Interviewer: What is the target, and where does the antibody sit?

Designer: It is an ArsR/SmtB family transcription factor from Actinomycetes, possibly just one domain. The site spans two helices, the stretch linking them and a nearby pair of strands. All structures and binding changes here are computed predictions, with no laboratory measurement behind them.

Interviewer: The target sequence is: MDRSTAKIFEALGDPVRRFILELVAADEQPAGAVVAAVQQRAPISQPGVSQQRKVLRGAGLVSVRAEGPRRLVARDPPGVDAARA

The starting antibody Fv is: VH: EVQLQESGPSLVKPSQTLSLTCSVTGDSGRSKRMSWIRKFPGNKLEYMGYILPLGTTTYHPSLKSRISITRDTSKNQHYLQLSSVTTEDTATYYCANGRWSYWGEGTLVTVSA VL: DIVLTQSPATLSVTPGDSVSLSCRASQSVQDTVHWYQQKSHESPRLLIKYATSLESGIPSRFSGSGSGTDFTLSINSVETEDFGMYFCQQALYDPYTFGGGTKLEIK

Backbone model:
Amino acid sequence: MDRSTAKIFEALGDPVRRFILELVAADEQPAGAVVAAVQQRAPISQPGVSQQRKVLRGAGLVSVRAEGPRRLVARDPPGVDAARA
Amino acid sequence: EVQLQESGPSLVKPSQTLSLTCSVTGDSGRSKRMSWIRKFPGNKLEYMGYILPLGTTTYHPSLKSRISITRDTSKNQHYLQLSSVTTEDTATYYCANGRWSYWGEGTLVTVSA
Amino acid sequence: DIVLTQSPATLSVTPGDSVSLSCRASQSVQDTVHWYQQKSHESPRLLIKYATSLESGIPSRFSGSGSGTDFTLSINSVETEDFGMYFCQQALYDPYTFGGGTKLEIK
């Protein structure tokens, strides 16, 4: 396992990253819907939202998969389970 | 399988606070969004707001001054409070979990003097 | 608020007919539209999520299409259990909104 507790704490220290994780916790959703939801709550650009998602992905907390023309963002079950511990 | 059930008074007087509870049973090990939706007489649906797994809330702007959505994760219960009600708040109130795959049975609340 | 206009308000059909229900948004909601069925004295039942994705347990005679502002729910060969109200919902921009509904009734 290459994730550390420090990396998970750092990823969850930012309100925007916590909000993104909360959004995808119940069901995966399109990346565009995640961007729209974040932008309605914070003054952040679309590239800025993508950067926050990359931090979460690097901590193993979210994943992205393609489904036709959509990119779906979901919680990452192994990473989320580790953060719960 | 997630099961949802709304509970609370069926009759509330104008100017009082409407308070409802959504109890979640069944497959209860997963955190999900909880939403409150109401259906007015005449079949009009209104999305009132939601609470996310870490406690972040979003409310319909027209209700923001009067609404509170809260939860007790130890009891697996969610709560709706709507203050200063009028007869226009008469509706069937639903809780819905996740991305609206699971809905409670709904509870009719009548606001009447 | 984003307004969703559903048409027709009422659709009278015979079992076995194929039908299409329209939902039009006042501005683009990308593909973030969901469809629900609600029968008398029941709670809404999710049918289609994200315009095109069939919810688990929903019969394959239901399908969805559209993006942006124009969305369609199609029922291939209506069955007697399908009669009731149908609602679309946009869930991209707060506040999320519902259409006014289409009543599917027996002719």

Numbering runs sequentially along each chain, and residues without a VH or VL label are the target's. What about a mutant with VH L52D and VL D94S?

Designer: VH Leu52, in CDR-H2, packs against Phe19 and Glu22, while the backbone of VL Asp94, in CDR-L3, hydrogen-bonds to Gln40. The pair is predicted to be strongly deleterious, leaving no reliable pose. Aspartate probably suits neither a greasy phenylalanine nor an acidic glutamate, though the serine may contribute.

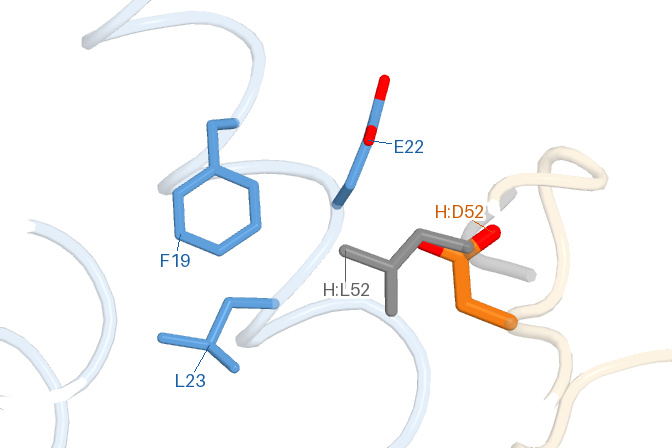
VH L52D beside Phe19, Glu22 and Leu23, with the old side chain gray, the new one orange and the target's residues blue. In every panel, a dashed line is a polar contact in that particular model; the discussion ignores those that don't recur across predictions.

Interviewer: And VH R33N and S101T with VL S53K?

Designer: VH Arg33 grazes Leu23 and Ala26, VH Ser101 has no lasting contact, and VL Ser53 hydrogen-bonds to Arg70. This mutant ranks higher and becomes the incumbent, the design that subsequent substitutions build on. VH Asn33 rests on Ala26, and VL Lys53 forms a salt bridge with Glu67, despite the like charge of nearby Arg65. Either could help; VH Thr101 stays off the target.

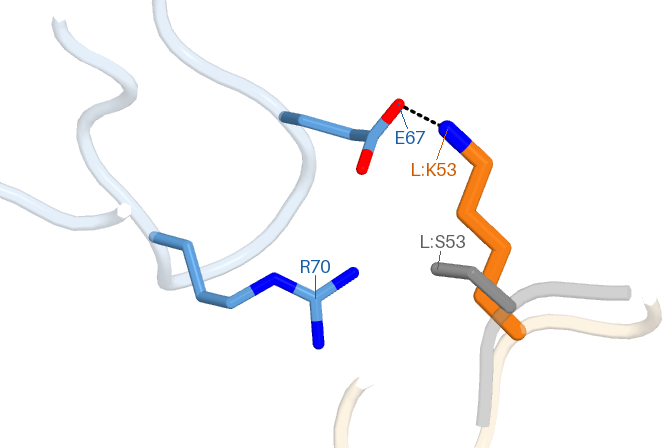
VL S53K with Glu67 and Arg70.

Interviewer: What happens with VH T56R and VL D31T?

Designer: VH Thr56 lies against Phe19 and hydrogen-bonds to Glu22, and VL Asp31, in CDR-L1, pairs with Arg70. The mutant ranks far lower, with no dependable placement. Arginine may be too bulky here, and threonine cannot replace the salt bridge.

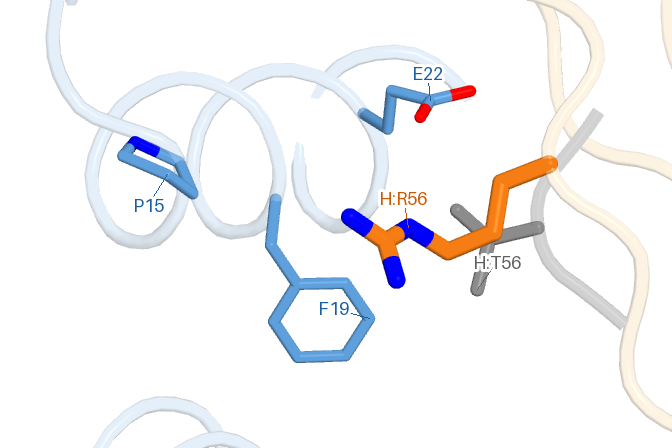
VH T56R near Pro15, Phe19 and Glu22.

Interviewer: How about VH P53V with VL D94S?

Designer: VH Pro53 leans on Glu22, and in the incumbent VL Asp94 also forms a salt bridge with Arg41. Together these are predicted to be deleterious. Valine keeps the packing and serine the backbone bond to Gln40, but Arg41 loses both the bridge and a hydrogen bond from VH Tyr50. Those uncompensated losses may explain the drop.

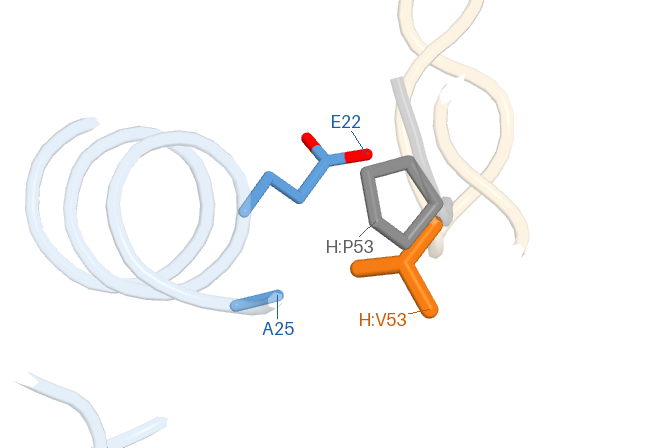
VH P53V beside Glu22 and Ala25.

Interviewer: Take VH G55R with VL Q30E and L92I.

Designer: VH Gly55 skims Glu22, VL Gln30 skims Gly32 and Ala33, and VL Leu92 covers Ala33 and Ala36. The combination ranks much lower and has no trustworthy pose. Crowding where glycine approaches the target is plausible, but I cannot separate the three.

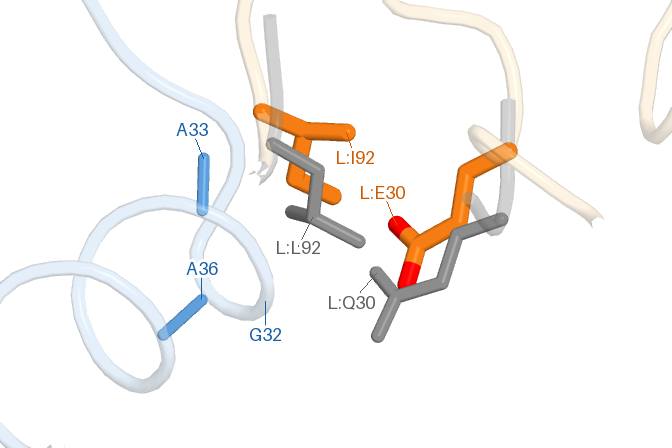
VL L92I and Q30E with Gly32, Ala33 and Ala36.

Interviewer: What of VH T56A and VL Y93N?

Designer: VH Thr56 touches Phe19 and Glu22, and VL Tyr93 rests on Gln40. The prediction is strongly deleterious, and the complex is left uncertain. Alanine lacks the hydroxyl for Glu22 and asparagine offers less surface than tyrosine, so both helices may lose support.

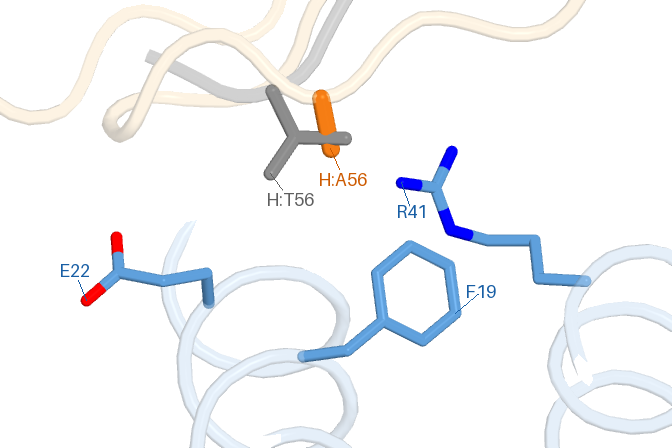
VH T56A near Phe19, Glu22 and Arg41.

Interviewer: And VH P53T with VL D94P?

Designer: VH Pro53 contacts Glu22, while VL Asp94 bonds to Gln40 and Arg41. The pair is predicted to be beneficial, giving a new incumbent. VL Pro94 packs on Ala36 and Gln40, and VH Thr53 only brushes the target. The pose shifts: VH Thr56 and Thr57 gain backbone hydrogen bonds to Glu22 and Arg41 respectively, and VL Tyr50 meets Arg70. These gains apparently outweigh the losses, which include the salt bridges from VL Asp94 to Arg41 and VL Lys49 to Asp27.

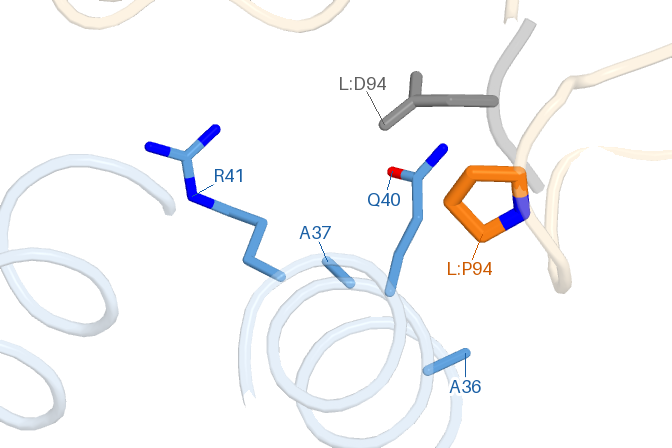
VL D94P with Ala36, Ala37, Gln40 and Arg41.

Interviewer: How do VH G29V and L54G fare?

Designer: VH Gly29, in CDR-H1, has no stable contact. VH Leu54 packs on Glu22 and hydrogen-bonds to it through the backbone. The mutant ranks higher and takes over as incumbent. VH Gly54 keeps the bond without the packing, and VH Val29 remains clear of the target. Glycine may ease the loop's turn around Glu22, but the contacts alone don't explain the gain.

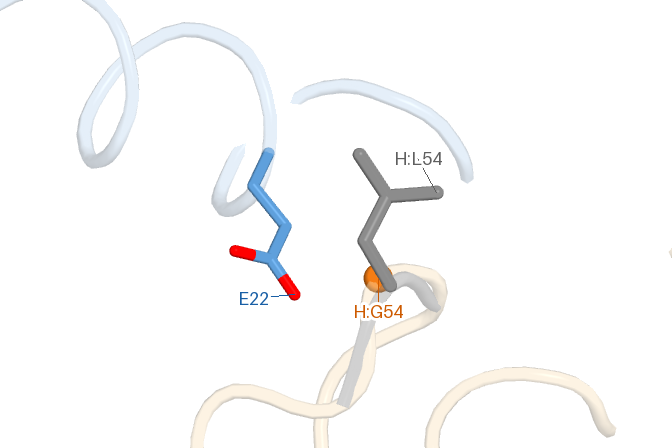
VH L54G beside Glu22.

Interviewer: Suppose we have VH G54L and T58S with VL P94Q.

Designer: VH Gly54 bonds to Glu22, VH Thr58 hydrogen-bonds to Arg41, and VL Pro94 sits against Ala36 and Gln40. This ranks far lower. Leucine regains its Glu22 packing, but serine hardly reaches Arg41, and glutamine trades proline's packing for a backbone bond to Gln40. A looser hold on that helix is a likely cause.

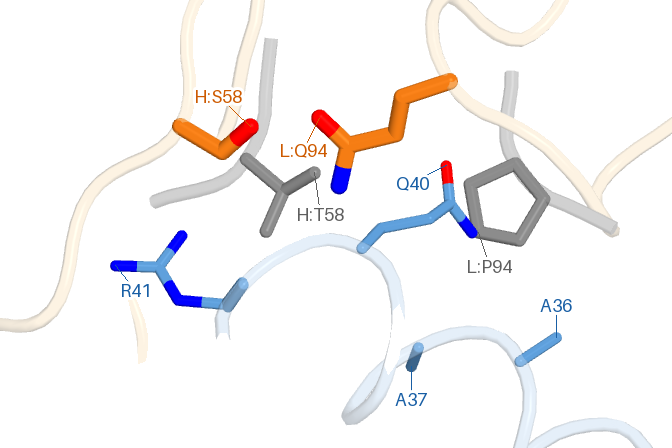
VL P94Q and VH T58S with Ala36, Ala37, Gln40 and Arg41.

Interviewer: What about VH R99Y and VL P94T?

Designer: VH Arg99, in CDR-H3, packs on Asp27 and forms a salt bridge with it; VL Pro94 contacts Ala36 and Gln40. The substitutions are predicted to be markedly deleterious. Tyrosine hydrogen-bonds to Gln29 and the Leu23 backbone, and threonine to Gln40. Yet the salt bridge disappears, as do the bonds from VH Asn33 to Asp27 and VH Gly55 to Glu22. The new bonds seem a poor exchange for those to the acids.

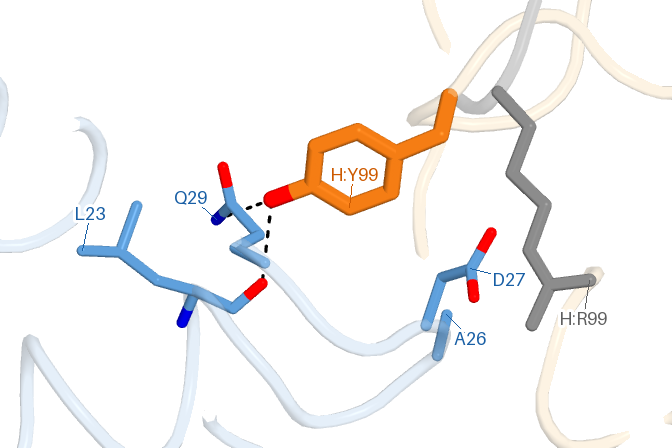
VH R99Y among Leu23, Ala26, Asp27 and Gln29.

Interviewer: And VH K32R with VL T32D?

Designer: VH Lys32 now has no persistent contact, and VL Thr32 just grazes Pro30. The prediction is neutral, so the incumbent stays. Arginine makes no steady contact either, and aspartate only brushes Pro30 and Ala33. Both positions are probably too peripheral to matter much.

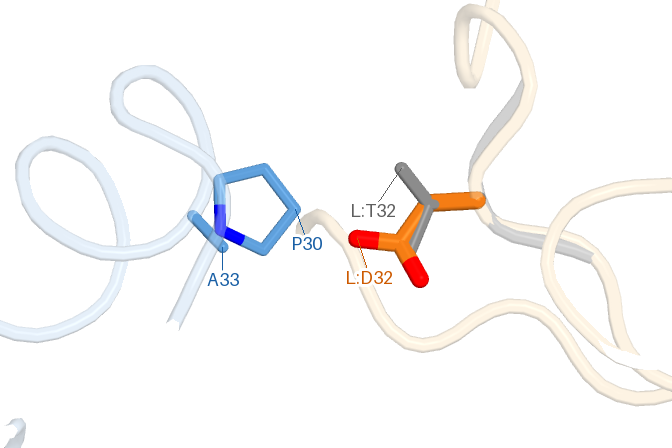
VL T32D near Pro30 and Ala33.

Interviewer: Consider VH V29W and VL Y50P.

Designer: VH Val29 is off the target, while VL Tyr50, in CDR-L2, spans Pro30 and Arg70. The mutant ranks lower. Tryptophan reaches Arg75, but proline retains only Arg70, and VH Gly55 and Thr56 lose their backbone bonds to Glu22. Removing the broad ring or adding the bulky one may unsettle the fit.

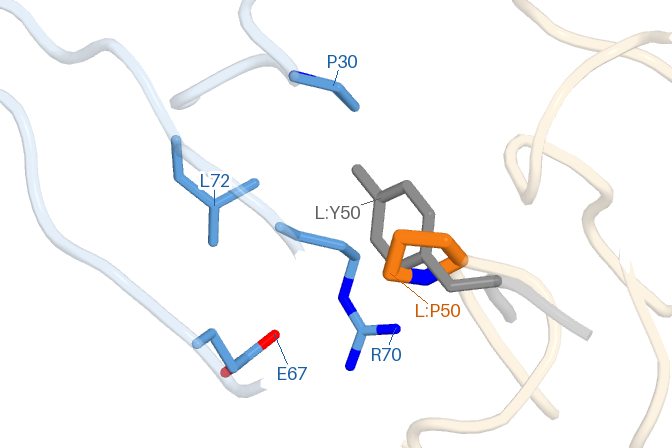
VL Y50P with Pro30, Glu67, Arg70 and Leu72.

Interviewer: What do VL K53I and L92Y do?

Designer: VL Lys53 pairs with Glu67, and VL Leu92 lies over Gly32 and Ala33. They are predicted to be neutral and are not carried forward. Tyrosine covers the same flat patch, while isoleucine gives up the salt bridge. That bridge may be dispensable, or offset by added packing from VL Asp31 on Arg70 and VL Pro94 on Ala37.

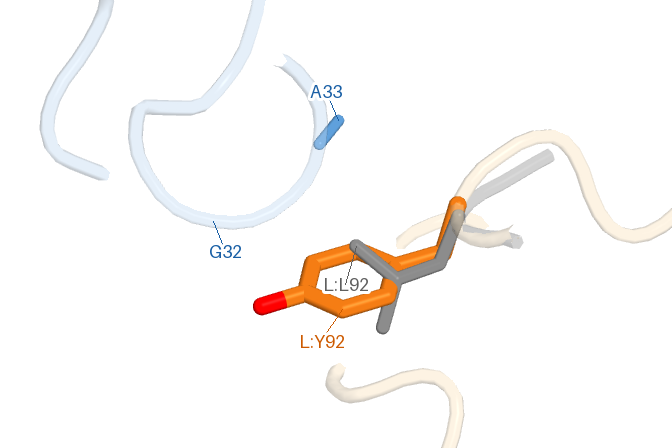
VL L92Y against Gly32 and Ala33.

Interviewer: How about VH R99E with VL D31Q and L92E?

Designer: VH Arg99 and VL Asp31 form salt bridges with Asp27 and Arg70 respectively, and VL Leu92 covers Gly32 and Ala33. The mutant ranks far lower, without a credible pose. It removes both charge pairs, points an acid toward Asp27 and puts another by a nonpolar patch, any of which could hurt.

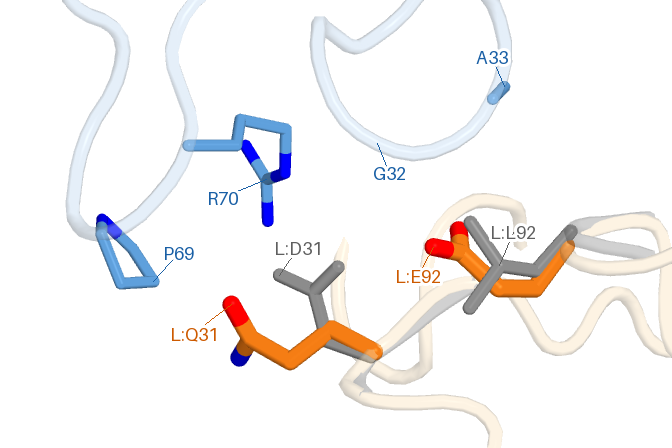
VL L92E and D31Q, overlaid on the incumbent's pose, with Gly32, Ala33, Pro69 and Arg70.

Interviewer: And VH G54I with VH Y59L?

Designer: VH Gly54 makes its backbone bond to Glu22, and VH Tyr59 lightly touches Gln40. The predicted effect is strongly deleterious, with no settled binding arrangement. Isoleucine branches close to the backbone and might strain a turn that accommodates leucine, although the tyrosine could matter for the antibody's own structure.

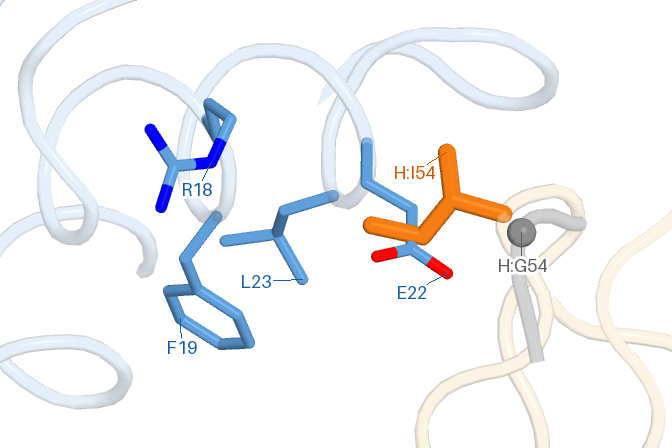
VH G54I, overlaid on the incumbent's pose, near Arg18, Phe19, Glu22 and Leu23.

Interviewer: Take VH T53R and G54P with VL L92Y.

Designer: VH Thr53 grazes Glu22, Ala25 and Ala26, VH Gly54 bonds to Glu22, and VL Leu92 rests on Gly32 and Ala33. This ranks much lower and yields no convincing complex. The tyrosine appears in a neutral mutant, so suspicion falls on CDR-H2, where proline lacks the backbone NH that a glutamate could accept a bond from.

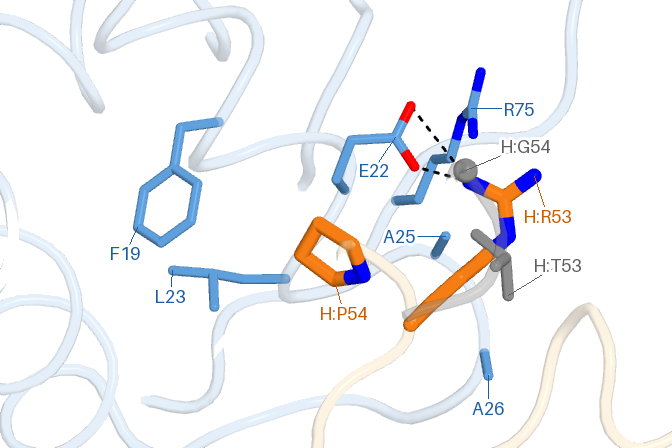
VH T53R and G54P with Phe19, Glu22, Leu23, Ala25, Ala26 and Arg75.

Interviewer: What happens with VH N33T, G54N and G55L?

Designer: VH Asn33 hydrogen-bonds to Asp27, and both glycines bond to Glu22 through their backbones. The trio is predicted to be highly deleterious. Threonine merely packs on Ala26, asparagine packs on Glu22 without the bond, and leucine loses contact. VH Thr56 also drops both its Glu22 bonds, suggesting that the loop's hydrogen bonds work as a unit.

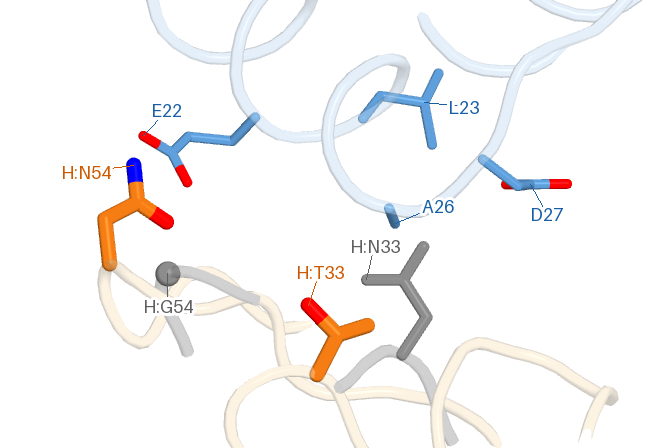
VH N33T and G54N with Glu22, Leu23, Ala26 and Asp27.

Interviewer: And VH Y50V, G54E and R99L?

Designer: VH Tyr50 brushes Phe19 and Leu23, VH Gly54 bonds to Glu22, and VH Arg99 pairs with Asp27. The mutant ranks far lower, and its placement is unreliable. Glutamate would probably repel Glu22, and leucine cannot balance the charge of Asp27, though neither effect is isolated.

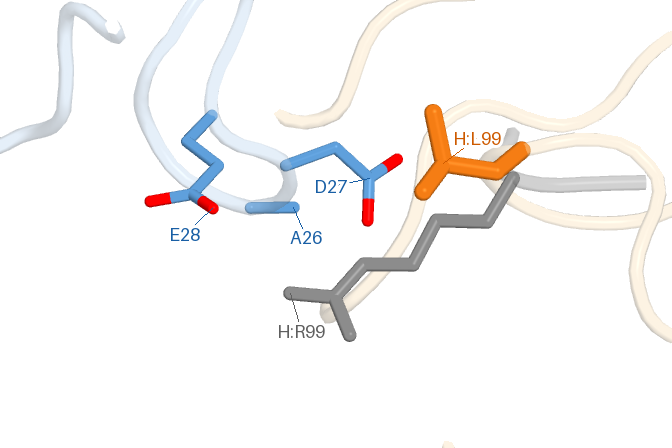
VH R99L, overlaid on the incumbent's pose, near Ala26, Asp27 and Glu28.

Interviewer: Which design is best overall?

Designer: The incumbent carrying VH G29V, R33N, P53T, L54G and S101T with VL S53K and D94P. It ranks far higher than the start, with a confidently predicted interface. Its sequence is: VH: EVQLQESGPSLVKPSQTLSLTCSVTGDSVRSKNMSWIRKFPGNKLEYMGYILTGGTTTYHPSLKSRISITRDTSKNQHYLQLSSVTTEDTATYYCANGRWTYWGEGTLVTVSA VL: DIVLTQSPATLSVTPGDSVSLSCRASQSVQDTVHWYQQKSHESPRLLIKYATKLESGIPSRFSGSGSGTDFTLSINSVETEDFGMYFCQQALYPPYTFGGGTKLEIK

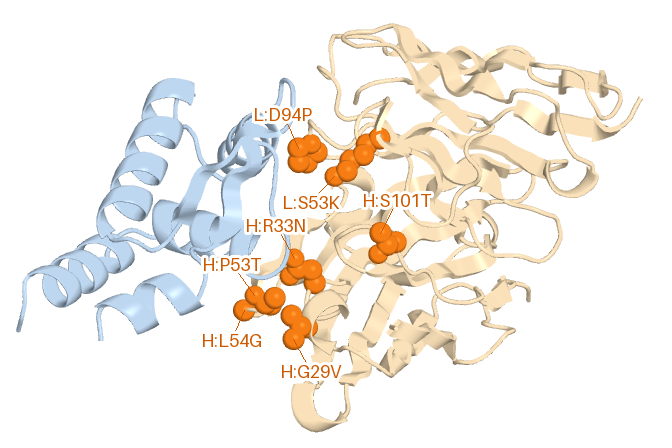
The whole final complex, with the target pale blue, the binder pale orange and side chains that differ from the start as orange spheres.

Interviewer: So what does this target want from a binder?

Designer: The predictions favor a CDR-H2 that wraps Glu22 in hydrogen bonds, using glycines at VH 54 and 55 and threonine at VH 56, with hydrophobic VH Leu52 against Phe19 and Leu23. Asp27 is served by positive VH Arg99 and polar VH Asn33, and Arg41 by VH Thr58 and the VH Thr57 backbone.

In VL, they favor acidic Asp31 opposite Arg70, the Tyr50 ring across the target's Pro30 and Arg70, and packing along the alanine-rich helix from VL Leu92, Tyr93 and Pro94. Tyrosine appears acceptable at VL 92, and the VL Lys53 salt bridge looks less essential.

They disfavor acids facing Glu22 or Asp27, bulky replacements for the CDR-H2 glycines, and giving up the charge pairs with Asp27 and Arg70. Since every mutant combines substitutions, each single-position preference remains an inference.